Changing an antibody Fv against ribonuclease P protein

The target is the ribonuclease P protein component from Micrococcales: MVVVQMRTHSMTDPGPTRVGFVVSKAVGDAVTRNRVKRILRHAVAARLSQIGEGQDIVIRALPSASHGVSTTGSRRLRAEVDTLLDRVCESSPSRPSPLVSR

The starting Fv, numbered sequentially along each chain, is: VH: QVQLQESGPGLVAPSQSLSITCTVSGFSLTDYFVNWVRQPPGKGLEWLGMINTGGKTSYNSALKSRLSISKDNSKSQVFLKMNSLHTDDTARYYCAREGYDTFNYWGQGTTVTVSS VL: DIVLTQSPASLSASVGETVTITCRASGNIDNELAWYQQKQGKSPQLLVYYSWILADGVPSRFSGSGSGTQYSLKINSLQPDDFGSYYCQHSDDKSLTFGGGTKLEIK

The predicted pose of the binder on its target:
Amino acid sequence: MVVVQMRTHSMTDPGPTRVGFVVSKAVGDAVTRNRVKRILRHAVAARLSQIGEGQDIVIRALPSASHGVSTTGSRRLRAEVDTLLDRVCESSPSRPSPLVSR
Amino acid sequence: QVQLQESGPGLVAPSQSLSITCTVSGFSLTDYFVNWVRQPPGKGLEWLGMINTGGKTSYNSALKSRLSISKDNSKSQVFLKMNSLHTDDTARYYCAREGYDTFNYWGQGTTVTVSS
Amino acid sequence: DIVLTQSPASLSASVGETVTITCRASGNIDNELAWYQQKQGKSPQLLVYYSWILADGVPSRFSGSGSGTQYSLKINSLQPDDFGSYYCQHSDDKSLTFGGGTKLEIK
């Protein structure tokens, strides 16, 4: 129902993380698209501290995301976003541990 | 391999109708919206209208009374018709495939001159 | 219906300079703005969508920014191939509009 892409900012422009929610007319009418956008924003907001800064994140709703406006569909859409964010975060460089000594 | 190609009459007299065909390849009209855009010589882009995957249309409100867009999915063709032509309708006419509410693939355009 | 106002209408700059083109919307468009480049005698080409996402194959010296009603396209290290016209675009369920265009001429 969605595609998630994450890219680290260029080394010369490290600014804050940006999240783009690309929900086109192919998903549905304005009511449907606004519902989908809200679900996606909420799912990402719960994960922002884990993601940190310096990232560009693009979440693209496929036409099948229109199913996300039902009760069952919204749970599936949220679970898919969580799964894809886990996958993208796992492929990122690991963060250094806090300094213990030295 | 996504291609769009416009074919139109070239020269049309005022008060007549314009018919342009957009032939597409590399994608299905059941999967993507197609838009029509025109550009008068030396001027900017003007959206004319669009047709969605299900055949529902939307038009520029200023031109709506003169426009009709249709398609034939099996022939991979989109059609633009404009009635009651004026010399101001002289322009290059484009069809474009919509992706993420933007036009990521354009035809080369066809020039239509409205002149007696 | 949203109206897009571009500025400037025309601009001259030298190779290697940085230029910025602006697009102002008559109401909040929530980053749903695209930028197109049109070279002389060619079809328009998508540069940027969602106000800041570069289209495939677009050089990183192009960048988009903005929010709400105010948006910009920035071109760093201007190249001879960058001259032409630039258009912003927004769409919603009711309509689709282009800005009036900005003509970029290289000195």

All structures and binding effects here come from computation rather than measurement.

The first step changes heavy-chain tyrosine 100 to phenylalanine, light-chain tyrosine 49 to leucine and light-chain tyrosine 50 to phenylalanine. Tyr100 in CDR-H3 and framework Tyr49 both rest against target Val22 and Arg60, with Tyr49 also hydrogen bonding to the arginine. Tyr50 in CDR-L2 covers target Gly20, Phe21 and Val22. The combination is predicted to be very harmful. No reliable binding arrangement emerges, so the new contacts are unknown. Removing hydroxyls and a ring around the same target strand may be too much at once.

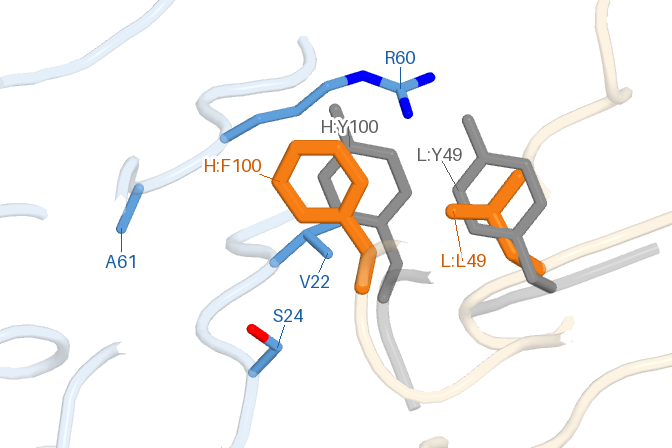
Heavy-chain tyrosine 100 to phenylalanine and light-chain tyrosine 49 to leucine, with old side chains in gray, new ones in orange and target residues, including Val22 and Arg60, in blue. Here and below, any dashes link polar atoms that lie close in one sampled model; a bond that most other predictions lack is treated as absent in the text.

Again from the starting sequence, the next step changes heavy-chain tyrosine 100 to aspartate, replacing the ring that lies against target Val22 and Arg60. This is predicted to stabilize the complex, and the variant becomes the parent sequence. Asp100 still touches Val22 and now forms a salt bridge with Arg60, although light-chain Tyr49 stops packing against that arginine. A complementary charge is probably worth more here than a large aromatic surface.

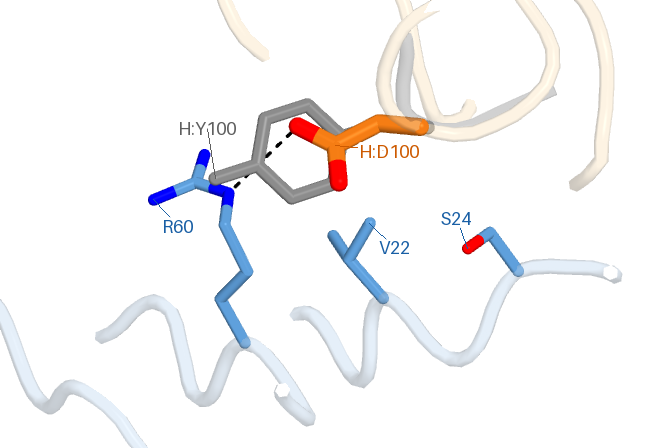
Heavy-chain tyrosine 100 to aspartate, with target Val22, Ser24 and Arg60.

In CDR-L3, light-chain aspartate 92 to alanine alters a residue that only grazes target Lys25. The change is predicted to be harmless, but brings no gain and is not kept. Alanine is just as peripheral, which suggests that an acid merely near a lysine contributes little.

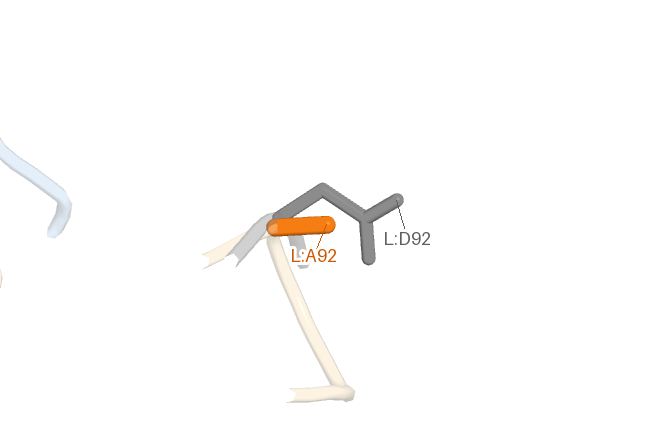
Light-chain aspartate 92 to alanine, with no target residue close enough to draw.

Heavy-chain tyrosine 32 to histidine changes a CDR-H1 position with no lasting target contact. The modelled interface is about as good as before, and the parent sequence stays. Histidine does not engage the target either, which likely explains the indifference.

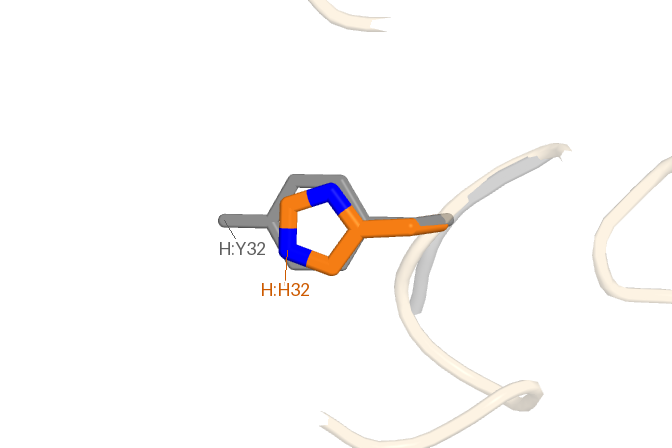
Heavy-chain tyrosine 32 to histidine, with no target residue in drawing range.

The next step combines heavy-chain phenylalanine 33 to arginine, heavy-chain glutamate 98 to glycine and light-chain aspartate 93 to leucine. Phe33 in CDR-H1 leans on target Lys25 and Ala26, and Glu98 in CDR-H3 makes a salt bridge with Lys25. Asp93 in CDR-L3 touches target Ala30, hydrogen bonds to its backbone and pairs with target Arg33. These changes are predicted to destabilize the complex severely and are dropped. The variant cannot be placed on the target with confidence. Plausibly, removing two acids and adding a base is a poor match for this positively charged helical region.

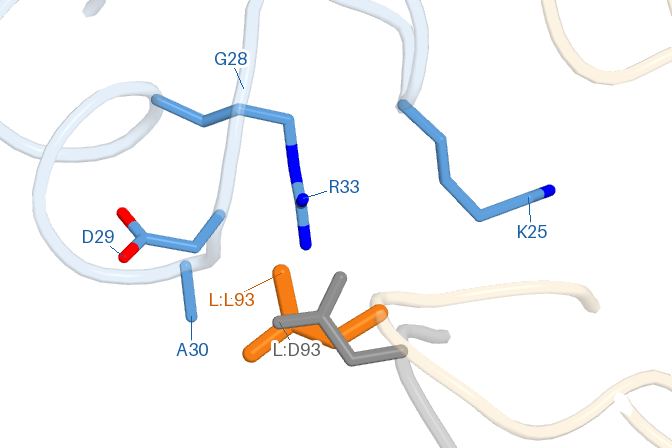
Light-chain aspartate 93 to leucine, overlaid on the earlier design's pose, with target Lys25, Ala30 and Arg33.

Light-chain tryptophan 52 to phenylalanine comes together with light-chain aspartate 93 to glycine. Trp52 in CDR-L2 lies on target strand residues Arg18, Val19 and Asp56, while Asp93 holds target Ala30 and Arg33. The modelled interface deteriorates sharply, so neither is kept. Phe52 retains the tryptophan's partners and adds target Gly20, and the backbone of light-chain Gly64 gains a hydrogen bond to Arg18. Gly93, however, only brushes target Lys25 and Arg33. Losing the aspartate's interactions is a likely cost, though the smaller ring may contribute.

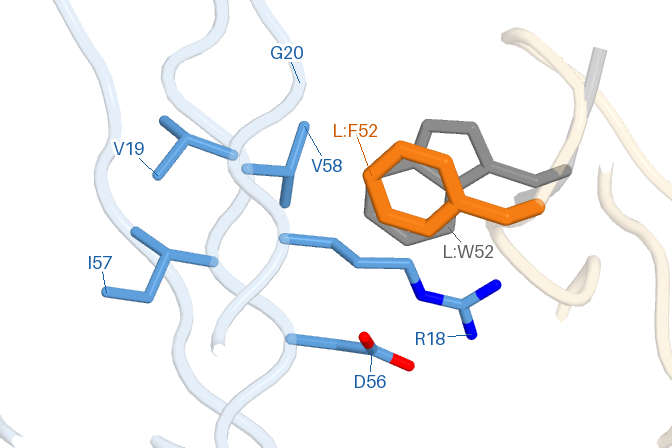
Light-chain tryptophan 52 to phenylalanine, with target Arg18, Val19, Gly20 and Asp56.

Another step pairs heavy-chain aspartate 101 to tyrosine with light-chain tryptophan 52 to tyrosine. Asp101 in CDR-H3 touches target Ser24 and holds target Lys25 through both a salt bridge and a hydrogen bond to its backbone. Trp52 covers target Arg18, Val19 and Asp56. The pair is predicted to be very harmful and is discarded. There is no dependable structure to inspect, but tyrosine cannot replace the charge facing Lys25, which may be part of the problem.

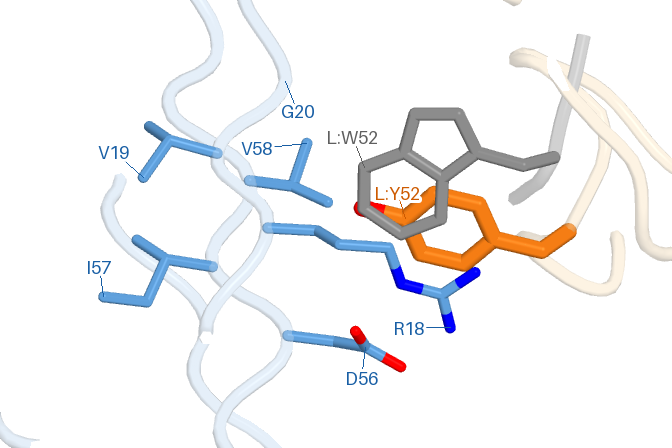
Light-chain tryptophan 52 to tyrosine, with target Arg18, Val19 and Asp56.

Next come heavy-chain aspartate 100 to glutamate and light-chain glutamate 32 to arginine. Asp100 touches target Val22 and pairs with target Arg60, while Glu32 in CDR-L1 forms a salt bridge with target Lys37. The modelled interface deteriorates greatly, and the parent sequence stands. Glu100 touches Val22 and Arg60 without a salt bridge. Arg32 hydrogen bonds to the backbone of target Val23 but brings its positive charge close to target Arg33, and heavy-chain Asp101 loses its salt bridge to target Lys25. Repulsion and a poorly fitting longer acid could both matter.

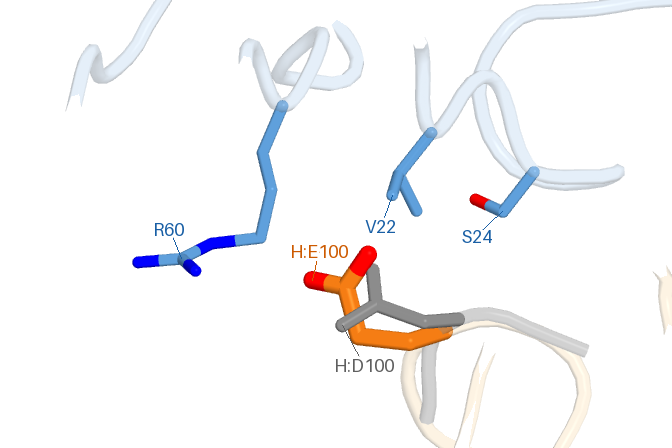
Heavy-chain aspartate 100 to glutamate, with target Val22, Ser24 and Arg60.

Light-chain asparagine 31 to glycine is then combined with light-chain aspartate 93 to glycine. Asn31 in CDR-L1 has no persistent target contact, whereas Asp93 engages target Ala30 and Arg33. This step is predicted to destabilize the complex and is not carried forward. Gly31 makes no steady contact either, Gly93 hardly reaches the target, and light-chain Tyr50 loses touch with target Gly20. The missing aspartate is again a reasonable suspect, although extra loop flexibility could add to the cost.

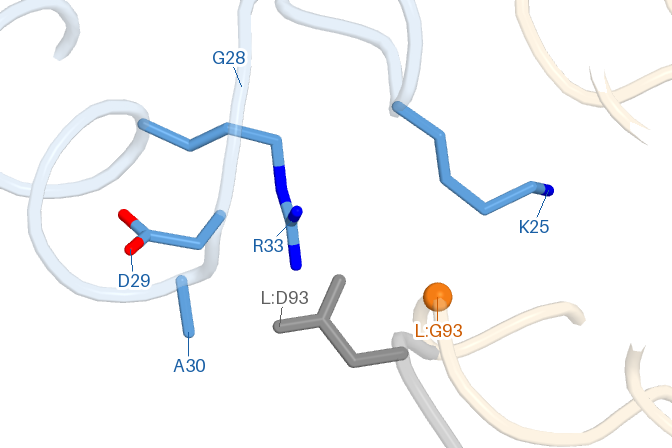
Light-chain aspartate 93 to glycine, with target Lys25, Ala30 and Arg33.

Light-chain aspartate 93 to valine changes only the residue that bonds to target Arg33 and the backbone of target Ala30. It is predicted to be harmful, so the aspartate stays. Valine still rests against Ala30, but its side chain can make neither polar interaction. Heavy-chain Asp101 and light-chain Glu32 pick up salt bridges to Arg33, apparently without making up the loss.

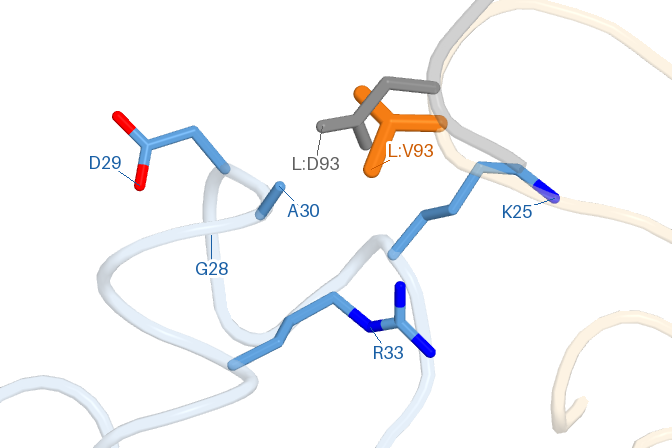
Light-chain aspartate 93 to valine, with target Asp29, Ala30 and Arg33.

Within CDR-H3, one step changes heavy-chain glycine 99 to asparagine, phenylalanine 103 to leucine and asparagine 104 to aspartate. None of the old residues consistently touches the target. The set is predicted to be harmless, with no advantage, and is left behind. The new residues also stay off the target, while light-chain Asp93 loses its packing against target Ala30. Extra negative charge seems to offer little without a partner.

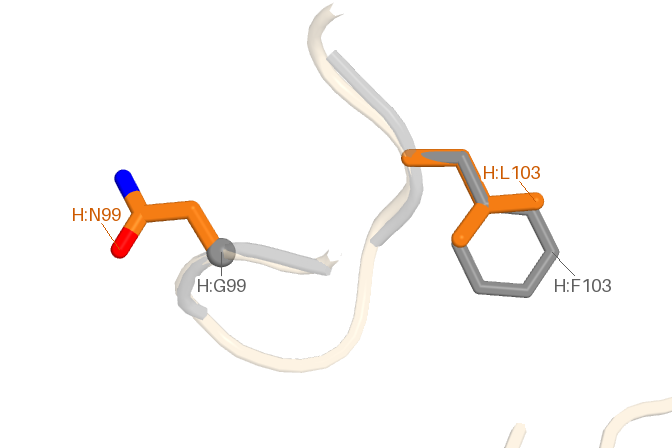
Heavy-chain glycine 99 to asparagine and phenylalanine 103 to leucine, with no target residue near enough to show.

Light-chain aspartate 93 to leucine is now made alone, at the position facing target Ala30 and Arg33. It is predicted to destabilize the complex strongly and is rejected. Leucine lies against target Asp29 and Ala30, and light-chain Glu32 gains a salt bridge to Arg33. As with valine, hydrophobic contact appears to be a poor substitute for a carboxylate in this charged spot.

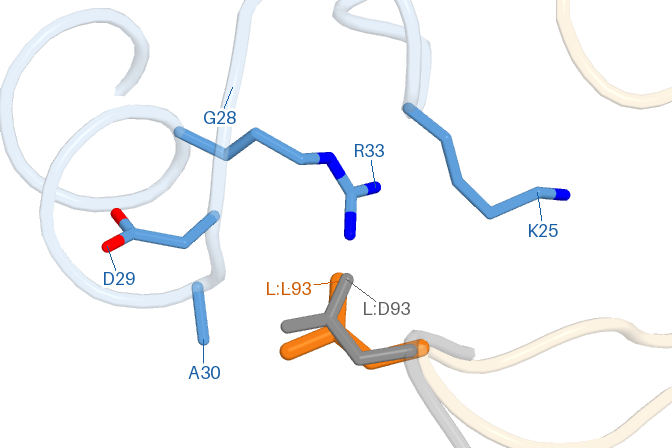
Light-chain aspartate 93 to leucine, with target Asp29, Ala30 and Arg33.

The following step joins heavy-chain serine 58 to alanine with light-chain isoleucine 53 to tryptophan. Ser58 in CDR-H2 has no stable target contact, and Ile53 in CDR-L2 touches only target Val58. The modelled interface improves, and both changes enter the parent sequence. Ala58 stays off the target, but Trp53 spreads across target Gln5, Met6, Arg7, Asp56, Ile57 and Val58. The backbone of light-chain Leu54 gains a hydrogen bond to Arg7. Light-chain Tyr49 trades its hydrogen bond to target Arg60 for packing against that residue and target Val22, and light-chain Asp93 releases target Ala30 while keeping its salt bridge. Broader coverage of the strands by the indole ring is the likeliest explanation, though neither change is tested alone.

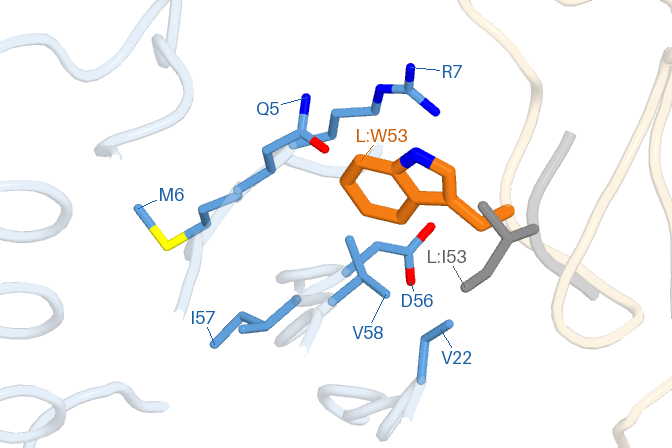
Light-chain isoleucine 53 to tryptophan, with target Gln5, Met6, Arg7, Asp56, Ile57 and Val58.

From this parent sequence, light-chain tryptophan 53 to isoleucine is paired with light-chain aspartate 93 to glycine. Trp53 spans the target strands around Met6 and Ile57, and Asp93 pairs with target Arg33. The step is predicted to be very harmful and is not kept. Ile53 reaches only target Val58, and Gly93 has no salt bridge. Light-chain Trp52 loses target Val19 and Gly20, while light-chain Tyr49 loses target Val22 but regains its hydrogen bond to target Arg60. Separate patches probably weaken together, and their shares cannot be separated.

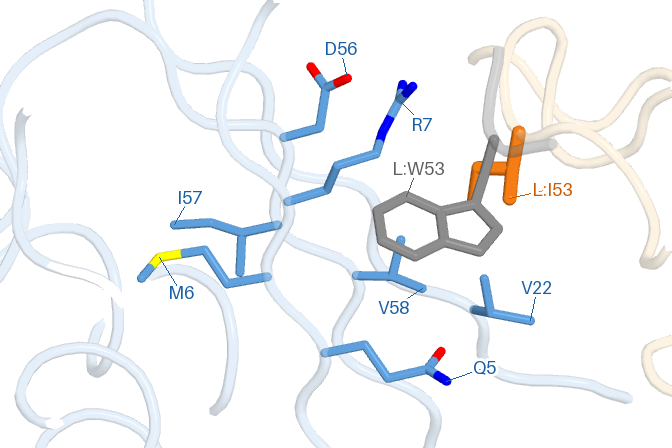
Light-chain tryptophan 53 to isoleucine, with target Gln5, Met6, Arg7 and Val58.

Next, heavy-chain tyrosine 32 to histidine and heavy-chain phenylalanine 103 to leucine accompany light-chain glutamate 32 to tyrosine. Neither heavy-chain residue has a steady target contact, while Glu32 pairs with target Lys37. The combination is predicted to stabilize the complex and becomes the parent sequence. Light-chain Tyr32 hydrogen bonds to the backbone of target Phe21 and Val23 and lies against target Val22 and Lys37, although light-chain Tyr50 loses contact with Phe21. The new heavy-chain residues stay off the target, and both appeared in earlier neutral steps. That points, without proof, to the tyrosine's hydrogen bonds and packing outweighing the lost salt bridge.

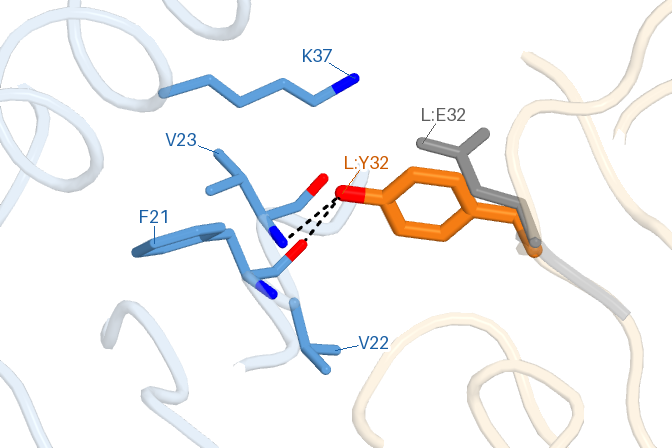
Light-chain glutamate 32 to tyrosine, with target Phe21, Val22, Val23 and Lys37.

Light-chain leucine 54 to threonine alters a CDR-L2 residue whose backbone hydrogen bonds to target Arg7. The modelled interface holds steady, and leucine is retained. Threonine keeps that bond and adds another to Arg7. The addition may do little because it merely replaces hydrogen bonding to water.

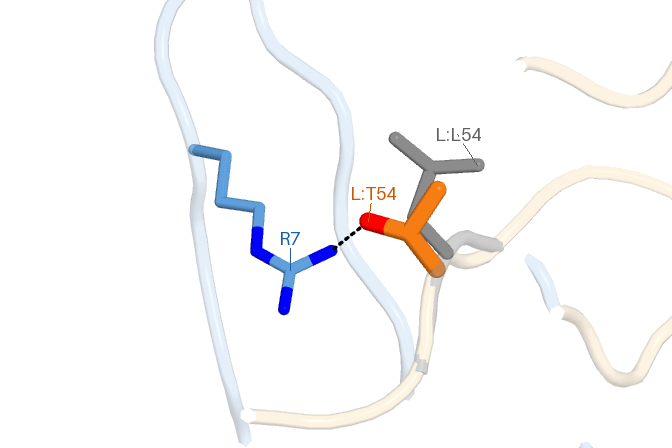
Light-chain leucine 54 to threonine, with target Arg7.

Light-chain tyrosine 49 to phenylalanine removes the hydroxyl from the framework ring lying against target Val22 and Arg60. This is predicted to be harmless, though no better, so the parent sequence is unchanged. Phenylalanine keeps both contacts. Since the tyrosine no longer hydrogen bonds to Arg60 in this background, the ring alone seems sufficient.

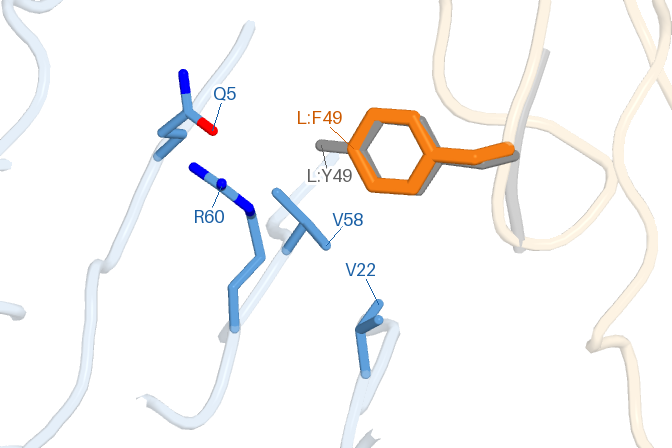
Light-chain tyrosine 49 to phenylalanine, with target Gln5, Val22, Val58 and Arg60.

Light-chain tryptophan 52 to arginine is combined with light-chain leucine 54 to phenylalanine. Trp52 now covers target Arg18, Val19, Gly20 and Asp56, and the Leu54 backbone bonds to target Arg7. The modelled interface deteriorates severely, and both changes are dropped. Arg52 loses the ring's packing and sits near the like charge of Arg18. Phe54 touches Arg7 without the backbone bond, and light-chain Asp56 loses its salt bridge to Arg7. Repulsion and these losses probably outweigh new contacts from light-chain Tyr49 to target Gln5 and from light-chain Tyr50 to target Phe21.

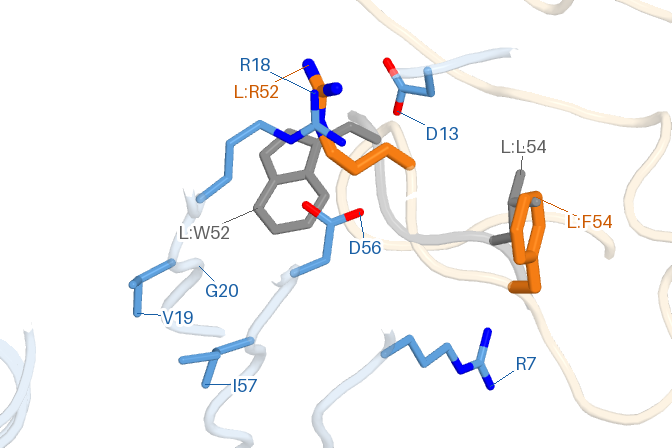
Light-chain tryptophan 52 to arginine and leucine 54 to phenylalanine, with target Arg7, Arg18, Val19 and Asp56.

The best design overall is: VH: QVQLQESGPGLVAPSQSLSITCTVSGFSLTDHFVNWVRQPPGKGLEWLGMINTGGKTAYNSALKSRLSISKDNSKSQVFLKMNSLHTDDTARYYCAREGDDTLNYWGQGTTVTVSS VL: DIVLTQSPASLSASVGETVTITCRASGNIDNYLAWYQQKQGKSPQLLVYYSWWLADGVPSRFSGSGSGTQYSLKINSLQPDDFGSYYCQHSDDKSLTFGGGTKLEIK

It differs from the start by heavy-chain His32, Ala58, Asp100 and Leu103 and light-chain Tyr32 and Trp53. Its interface is modelled with confidence and is predicted to be far better than the starting one.

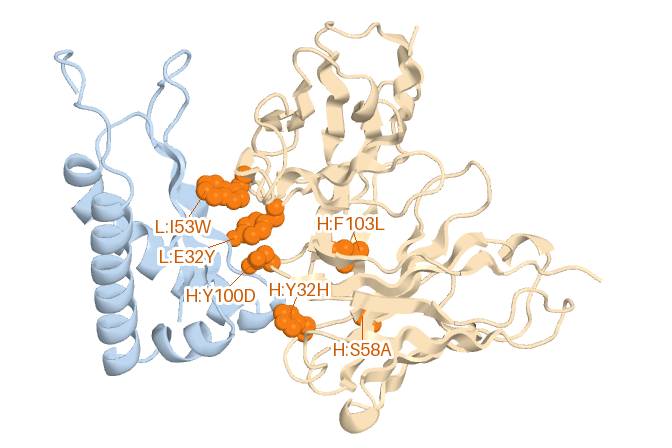
The whole final complex, with the target in pale blue, the binder in pale orange and side chains that differ from the start as orange spheres.

Against this target, the predictions favor acids placed directly opposite basic residues. The clearest cases are heavy-chain Asp100 facing target Arg60 and light-chain Asp93 facing target Arg33, both supported by single changes. The best model also pairs heavy-chain Glu98 and Asp101 with target Lys25, and light-chain Asp56 with target Arg7, although their individual contributions are untested.

Over the target's strands, the predictions favor broad aromatic side chains: tryptophans at light-chain 52 and 53, tyrosine at 50, and either tyrosine or phenylalanine at 49. A tyrosine at light-chain 32 adds hydrogen bonds to the target backbone. Most of this evidence comes from combined changes, so it is less certain position by position. The predictions argue against replacing light-chain Asp93 with glycine or a hydrophobic residue, placing arginine near target Arg18 or Arg33, and stripping several established contacts at once.